# A minibinder on the loops and sheet of CIA30

The binder covers a patch of Complex I intermediate-associated protein 30 (CIA30), from the Bacteroidota/Chlorobiota group, where glycine-rich loops border a few strands. The surface mixes exposed hydrophobic side chains with arginines and glutamates.

Target: MHSLLLFDFSASSDWSVWEIENDVVMGGKSSSKLSRSDAGNAVFTGDVSLENNGGFASMQYHFASKDISGCTKALIRLKGDGKKYQFRMKARLNEKASYIYNFKTSGEWQTIEIPLNQMEPTYRGNKLNQPNFTANEIQEVRLLIGNEKAENFRLEIDKIELQ

Starting binder, 87 residues: DDDEDESDRKLKKKIEKSLKKIFKKLPGVSEFELIRKGRVKGENKIRLKLIATIYGEEQEFDFVIPANGSNPFGLLETVKEVEKAAQ

Predicted structure:
Amino acid sequence: MHSLLLFDFSASSDWSVWEIENDVVMGGKSSSKLSRSDAGNAVFTGDVSLENNGGFASMQYHFASKDISGCTKALIRLKGDGKKYQFRMKARLNEKASYIYNFKTSGEWQTIEIPLNQMEPTYRGNKLNQPNFTANEIQEVRLLIGNEKAENFRLEIDKIELQ
Amino acid sequence: DDDEDESDRKLKKKIEKSLKKIFKKLPGVSEFELIRKGRVKGENKIRLKLIATIYGEEQEFDFVIPANGSNPFGLLETVKEVEKAAQ
């Protein structure tokens, strides 16, 4: 079994590679931030607003191509708030498709297991007519909340791995 | 059906207003038009086409958003592509 550590928040003091990207870029009013818990985990918190055609908050991480040959799933160790979140990946930054997986959080510490072959291709709000994720490399991951309603949210994250 | 057309027109106007503010900051974009292409069959989503004149050339960007006006990462993708083209 191959295991690739993508990012471990408690093992890193520098989270500047993670970028907050909310609907403000398109004129929306959602806000979010990334802070550190007493345990050293990331705490992604904020307010999703539907004002000005908004409706999401996200955090993203771009990197040089990582070889994920032999991996079949992503694993995210997190503690959510009972709300739904979306995990997104791009194989290459210049590719149109982003691959998405929606998951619900329990309110307790849990590991979200995301089979890569269940990640669905999207582009500009459309589901694309092409296979689910099959690439052997990635250059971007993103966590997003956008449930078509105004809400406060809190997601605590320990680490992200591929296996 | 008439209520859907009215609601879609109102949403389109709101998006146009937002895009006008964004594109005002992009000197490479000289004009744009937003066209409602209808709804996604079986879903509560609106198809839209953005036609933007970027450095004198018209470019088209098709995207989809929820009809309830909440939005959508897909509009962000469209805005980012226009911003990149207008660099």

The binder's helix 2 lies across the target's M26, F56 and R88, its strand 3 runs beside the target's R124, and its helix 1 reaches the target's N53. Every structure and outcome here comes from computational prediction, with nothing measured at the bench. Edits are always to the binder, and each variant is compared with the parent sequence, the best design up to that point.

## Around the target's R124

The first variant is K45Q/D62R/E81F. Binder K45 grazes target G125, D62 makes a backbone hydrogen bond to R124, and E81 hydrogen-bonds to Y123 and forms a salt bridge with R124. Once these edits are introduced, the predicted interaction weakens sharply, and no reliable pose emerges. Removing acids and adding an arginine beside R124 is plausibly unfavorable, though no edit is tested alone.

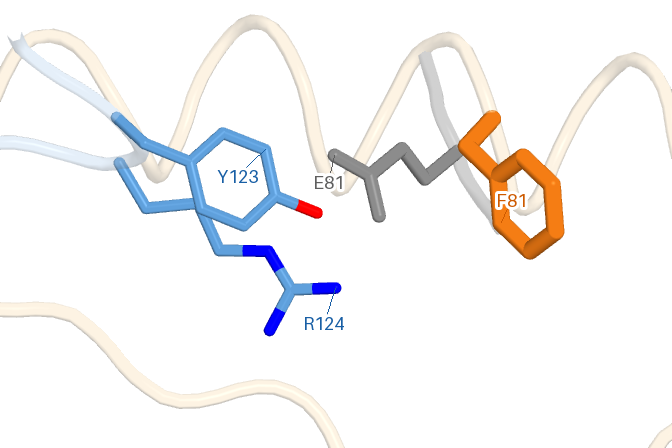
E81F near Y123 and R124, overlaid on the parent pose, with the old side chain gray, the new one orange and target residues blue. Throughout, dashed lines are the polar contacts of just the one model drawn; the text goes by what most predictions agree on, which may be fewer bonds.

## Helix 2 across the target's F56

L76S changes a helix 2 leucine that rests on target E21, V25 and F56. Against the parent sequence, predicted binding favors the variant. Serine keeps only the F56 contact and binder N71 loses its backbone bond to G54, but binder P72 now packs against G55 and F56, and K80 against E21. The smaller side chain probably lets its neighbors settle closer. L76S is carried forward.

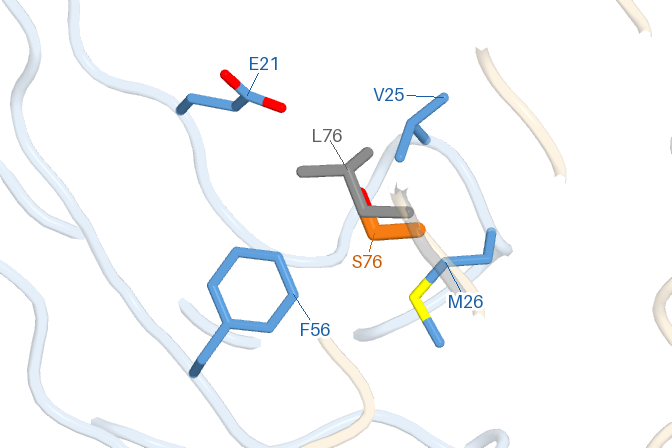
L76S with target E21, V25, M26 and F56.

In K14N/F73M/K80W, the original K14 makes a backbone hydrogen bond to target N53, F73 lies on F56, R88, R142 and L144, and K80 packs on V25 and pairs with E21. For this variant, predicted affinity falls. N14 hardly reaches N53, M73 keeps just F56 and L144, and W80 finds no stable partner. Losing the E21 salt bridge may contribute, as may binder P72 leaving G55 and F56.

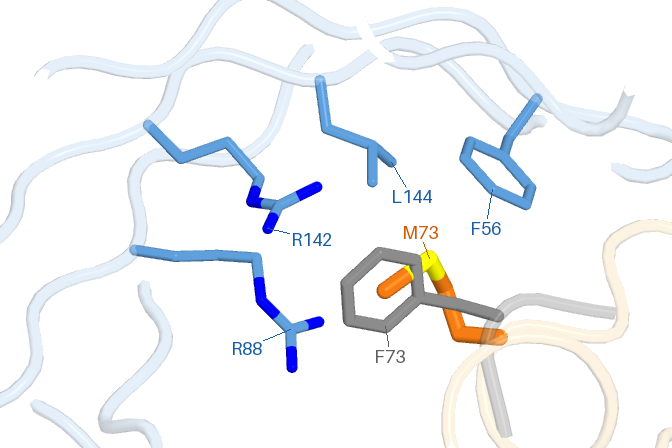
F73M with target F56, R88, R142 and L144.

F63L/S70G/F73I changes that same F73, along with F63, which leans on target R124, and the loop residue S70, which contacts L50 and E148. With these edits, the modelled interaction strengthens. L63 still meets R124, G70 only skims the surface, and I73 holds F56 and L144. Binder N68 adds packing on E148, and E77 forms a salt bridge with R88. A compact hydrophobe and a more flexible loop may ease the fit, but the credit belongs to the set, and all three are carried forward.

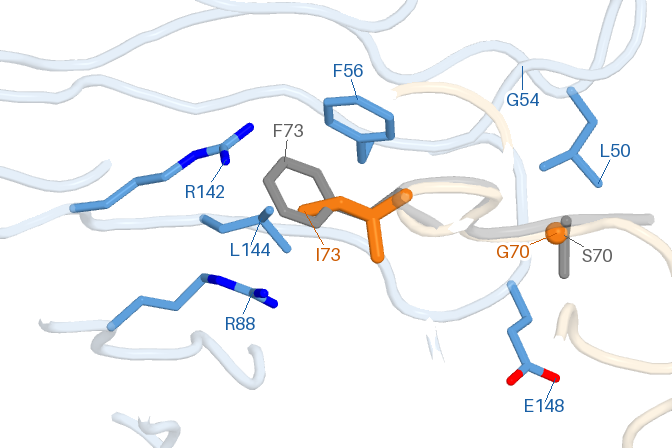
F73I and S70G with target L50, F56, R88, L144 and E148.

## The binder loop beside G146 and E148

N71H replaces a loop asparagine that now sits against target G146 and hydrogen-bonds to its backbone. In predicted binding, the parent sequence has a large advantage. Histidine touches L144 and G146 but loses the hydrogen bond, suggesting that a ring cannot reproduce the geometry of the small amide.

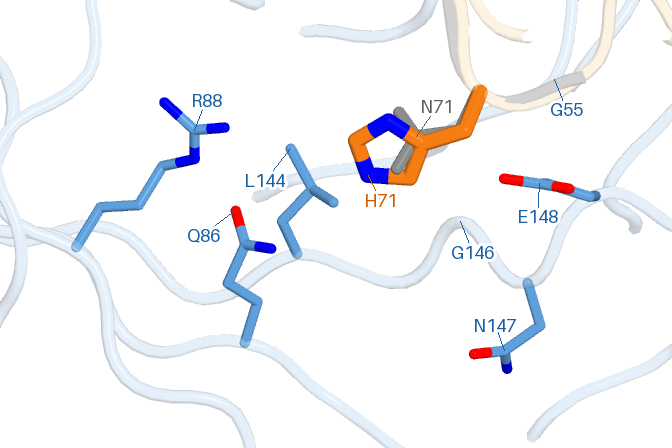
N71H with target L144, G146 and E148.

I15T/P66M/N71S alters that asparagine too, plus I15, which brushes target N53, and P66, which packs on E148. Predicted affinity drops steeply, and the binder cannot be placed with confidence. Serine may be too short to reach G146, and losing proline may loosen the approach to the loop; these effects cannot be separated.

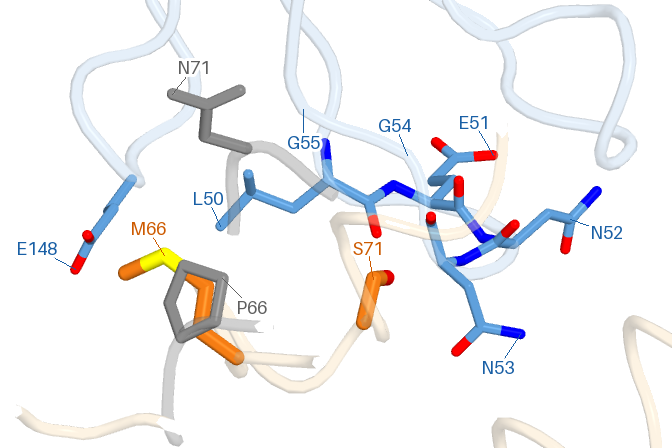
N71S and P66M overlaid on the parent pose, near target L50, G54 and E148.

## The V25–M26 edge

I22F/V64L/S76F enlarges three residues: I22 on target M26, S76 on F56, and V64, which pairs backbone to backbone with R124 and packs on G125 and N126. Once they are introduced, the computed interaction weakens. L64 preserves valine's contacts, F22 adds V25, and F76 spreads onto E21, D23 and V25. Meanwhile binder P72 leaves M26 and E77 stops packing on R124, so the extra bulk may displace existing contacts.

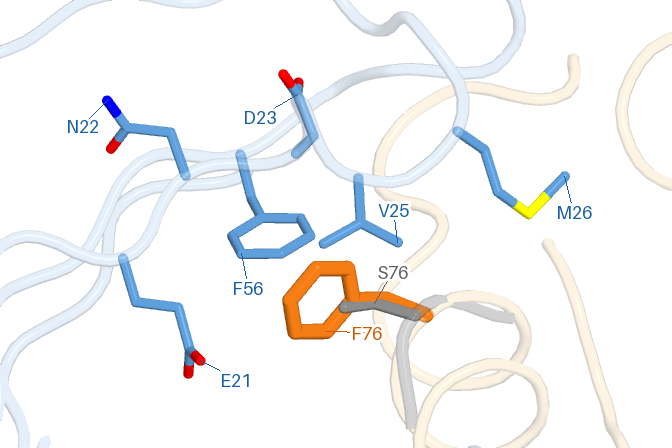
S76F with target E21, D23, V25, M26 and F56.

E83A removes a helix 2 glutamate that only grazes target V25. Predicted binding favors the parent sequence by a wide margin, and the variant has no dependable pose. So marginal a contact does not explain the result.

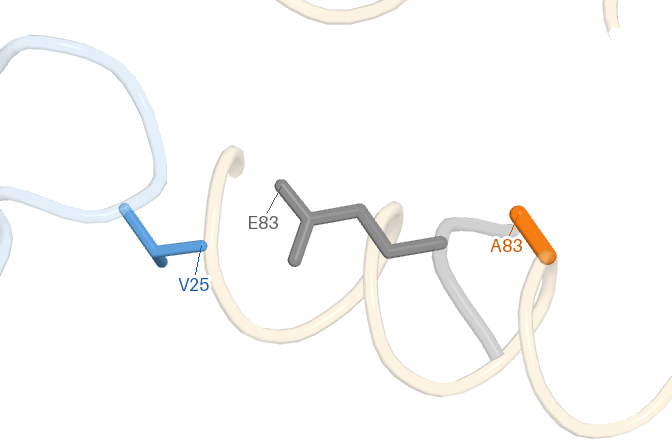
E83A overlaid on the parent pose, beside target V25.

## Along the Y123–N126 loop

R47W/F61Y/P66S changes R47, in glancing contact with target N126, F61, which rests on R124, and P66, on E148. For this variant, predicted affinity falls heavily, leaving no credible placement. Both variants that replace P66 fare badly, which hints that its rigidity helps, but each carries other edits.

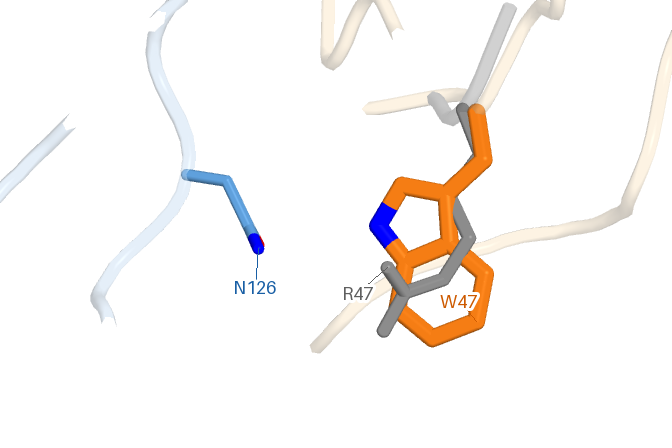
R47W overlaid on the parent pose, beside target N126.

V64Q acts alone on the strand 3 valine that pairs with target R124 and lies over G125 and N126. With glutamine there, the modelled interaction becomes far weaker and the pose is uncertain. Glutamine has the same backbone groups, so the side chain presumably matters: valine favors strand geometry and, like leucine, offers nonpolar packing.

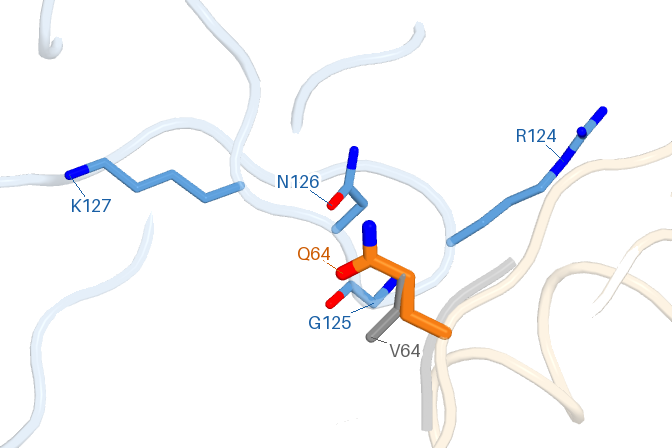
V64Q overlaid on the parent pose, with target R124, G125 and N126.

S76I/V79T/E81I edits helix 2, where S76 touches target F56, V79 touches V25, and E81 binds Y123 and R124. The predicted advantage goes overwhelmingly to the parent sequence, and no convincing complex forms. Isoleucine cannot supply the salt bridge at 81 and restores bulk at 76; either could be costly.

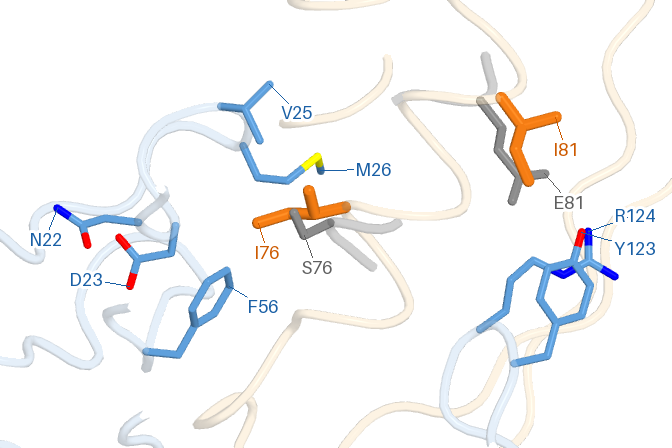
S76I and E81I with target V25, F56, Y123 and R124.

F61D/K80N/E81W replaces F61, on target R124, and the charged K80 and E81, which pair with E21 and R124 respectively. Predicted affinity is much lower. D61 takes over the bonds to Y123 and R124, N80 hydrogen-bonds to E21, and W81 scarcely meets R124. However, binder D62 and V64 lose their backbone bonds to R124, and V64 bonds to N126 instead. The relocated acid apparently cannot compensate for a shifted strand.

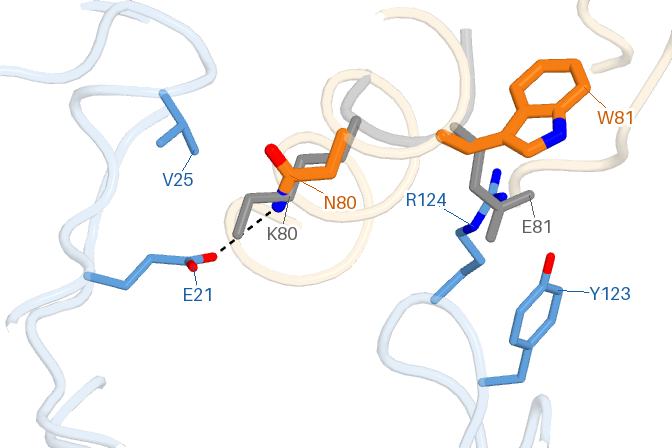
K80N and E81W with target E21, V25, Y123 and R124.

## Around the target's N53

K14S shortens the helix 1 lysine that makes a backbone hydrogen bond to target N53. Once it is introduced, the predicted interaction weakens. Serine still hydrogen-bonds to N53, so the contacts offer no clear reason.

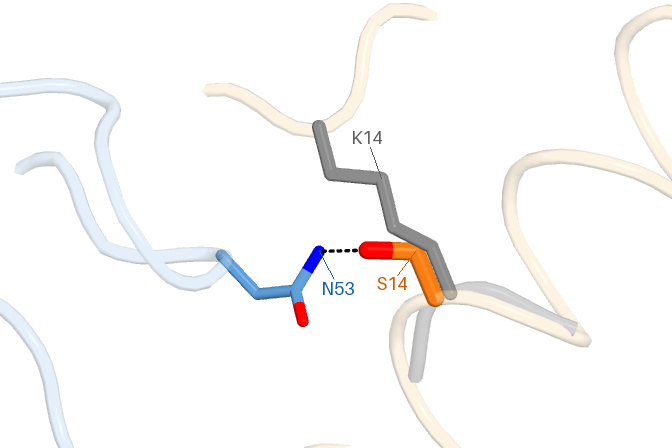
K14S beside target N53.

In F61Y/N68T/G70V, the original F61 leans on target R124, N68 hydrogen-bonds to E148, and G70 skims L50, G54 and E148. Computed binding strongly favors the parent sequence. Y61 stays on R124, but T68 loses E148 and V70 packs on N53, while binder V64 again trades its R124 backbone pairing for N126. The branched residues may reshape the loop and pull the strand along.

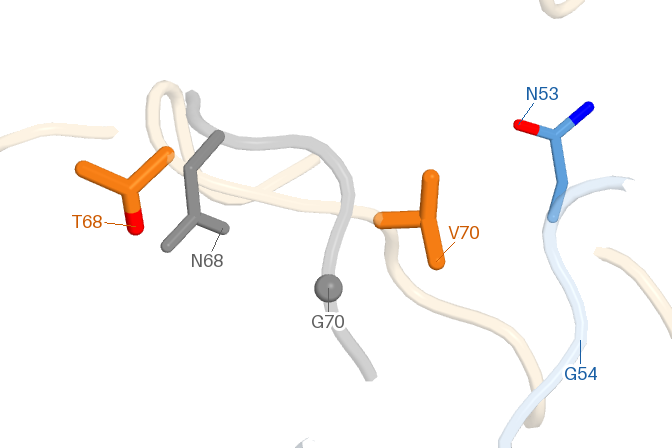
G70V and N68T near target N53 and G54, with the old binder overlaid on the new pose.

G70S/P72T/S76L restores the starting residues at 70, near target L50, and 76, on F56, and replaces P72, which nestles among M26, G54, G55 and F56. For this variant, predicted affinity falls a long way. S70 makes only light contact, T72 just brushes F56, and L76 meets E21, V25 and M26 instead of F56. Lost proline packing is a likely contributor, and leucine already compared poorly with serine at 76.

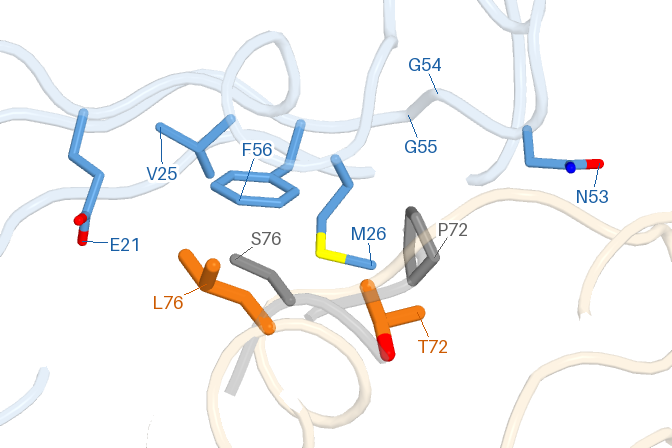
S76L and P72T with target V25, M26, G54, G55 and F56.

## Against the target's M26

L75N changes a helix 2 leucine that packs on target M26. With this edit, the modelled interaction weakens greatly, and no trustworthy pose remains. A polar amide is probably a poor partner for methionine, and asparagine may also destabilize the helix.

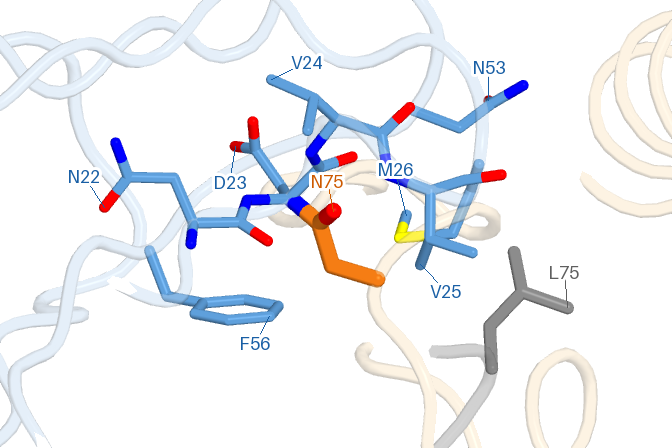
L75N overlaid on the parent pose, near target V25, M26 and F56.

## The interface as a whole

The best design combines L76S with F63L/S70G/F73I. It is predicted to bind better than the start, with a confidently modelled interface.

Final binder: DDDEDESDRKLKKKIEKSLKKIFKKLPGVSEFELIRKGRVKGENKIRLKLIATIYGEEQEFDLVIPANGGNPIGLSETVKEVEKAAQ

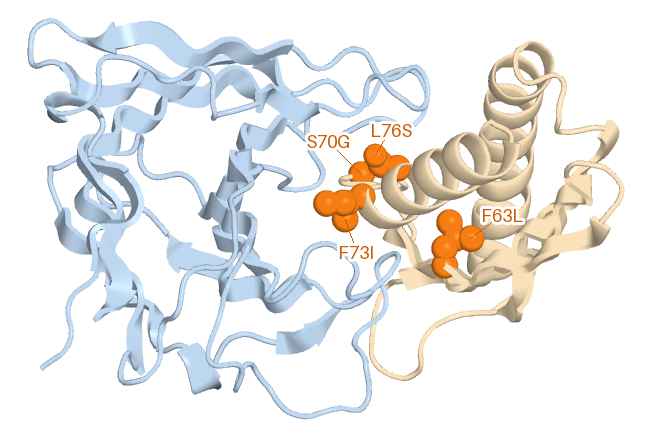
The final complex, with the target pale blue, the binder pale orange and the changed side chains as orange spheres.

The predictions favor compact packing on the target's hydrophobic patch: binder L75 on M26, P72 against G54–F56, I73 on F56 and L144, and a small serine at 76. At the edges they favor V64 pairing with the backbone of R124, and the amide of N71 reaching G146. Single edits support the choices at 64, 71, 75 and 76, and also argue for keeping K14 and E83, for unclear reasons.

With less certainty, because they were changed only in groups or left untouched, the predictions favor keeping P66, N68 and G70 near target E148, and complementary charges on helix 2: E77 for R88, K80 for E21 and E81 for R124. They argue against bulk at 76, polar replacements at 64 or 75, and changes that shift strand 3 off R124, even when new contacts appear in exchange.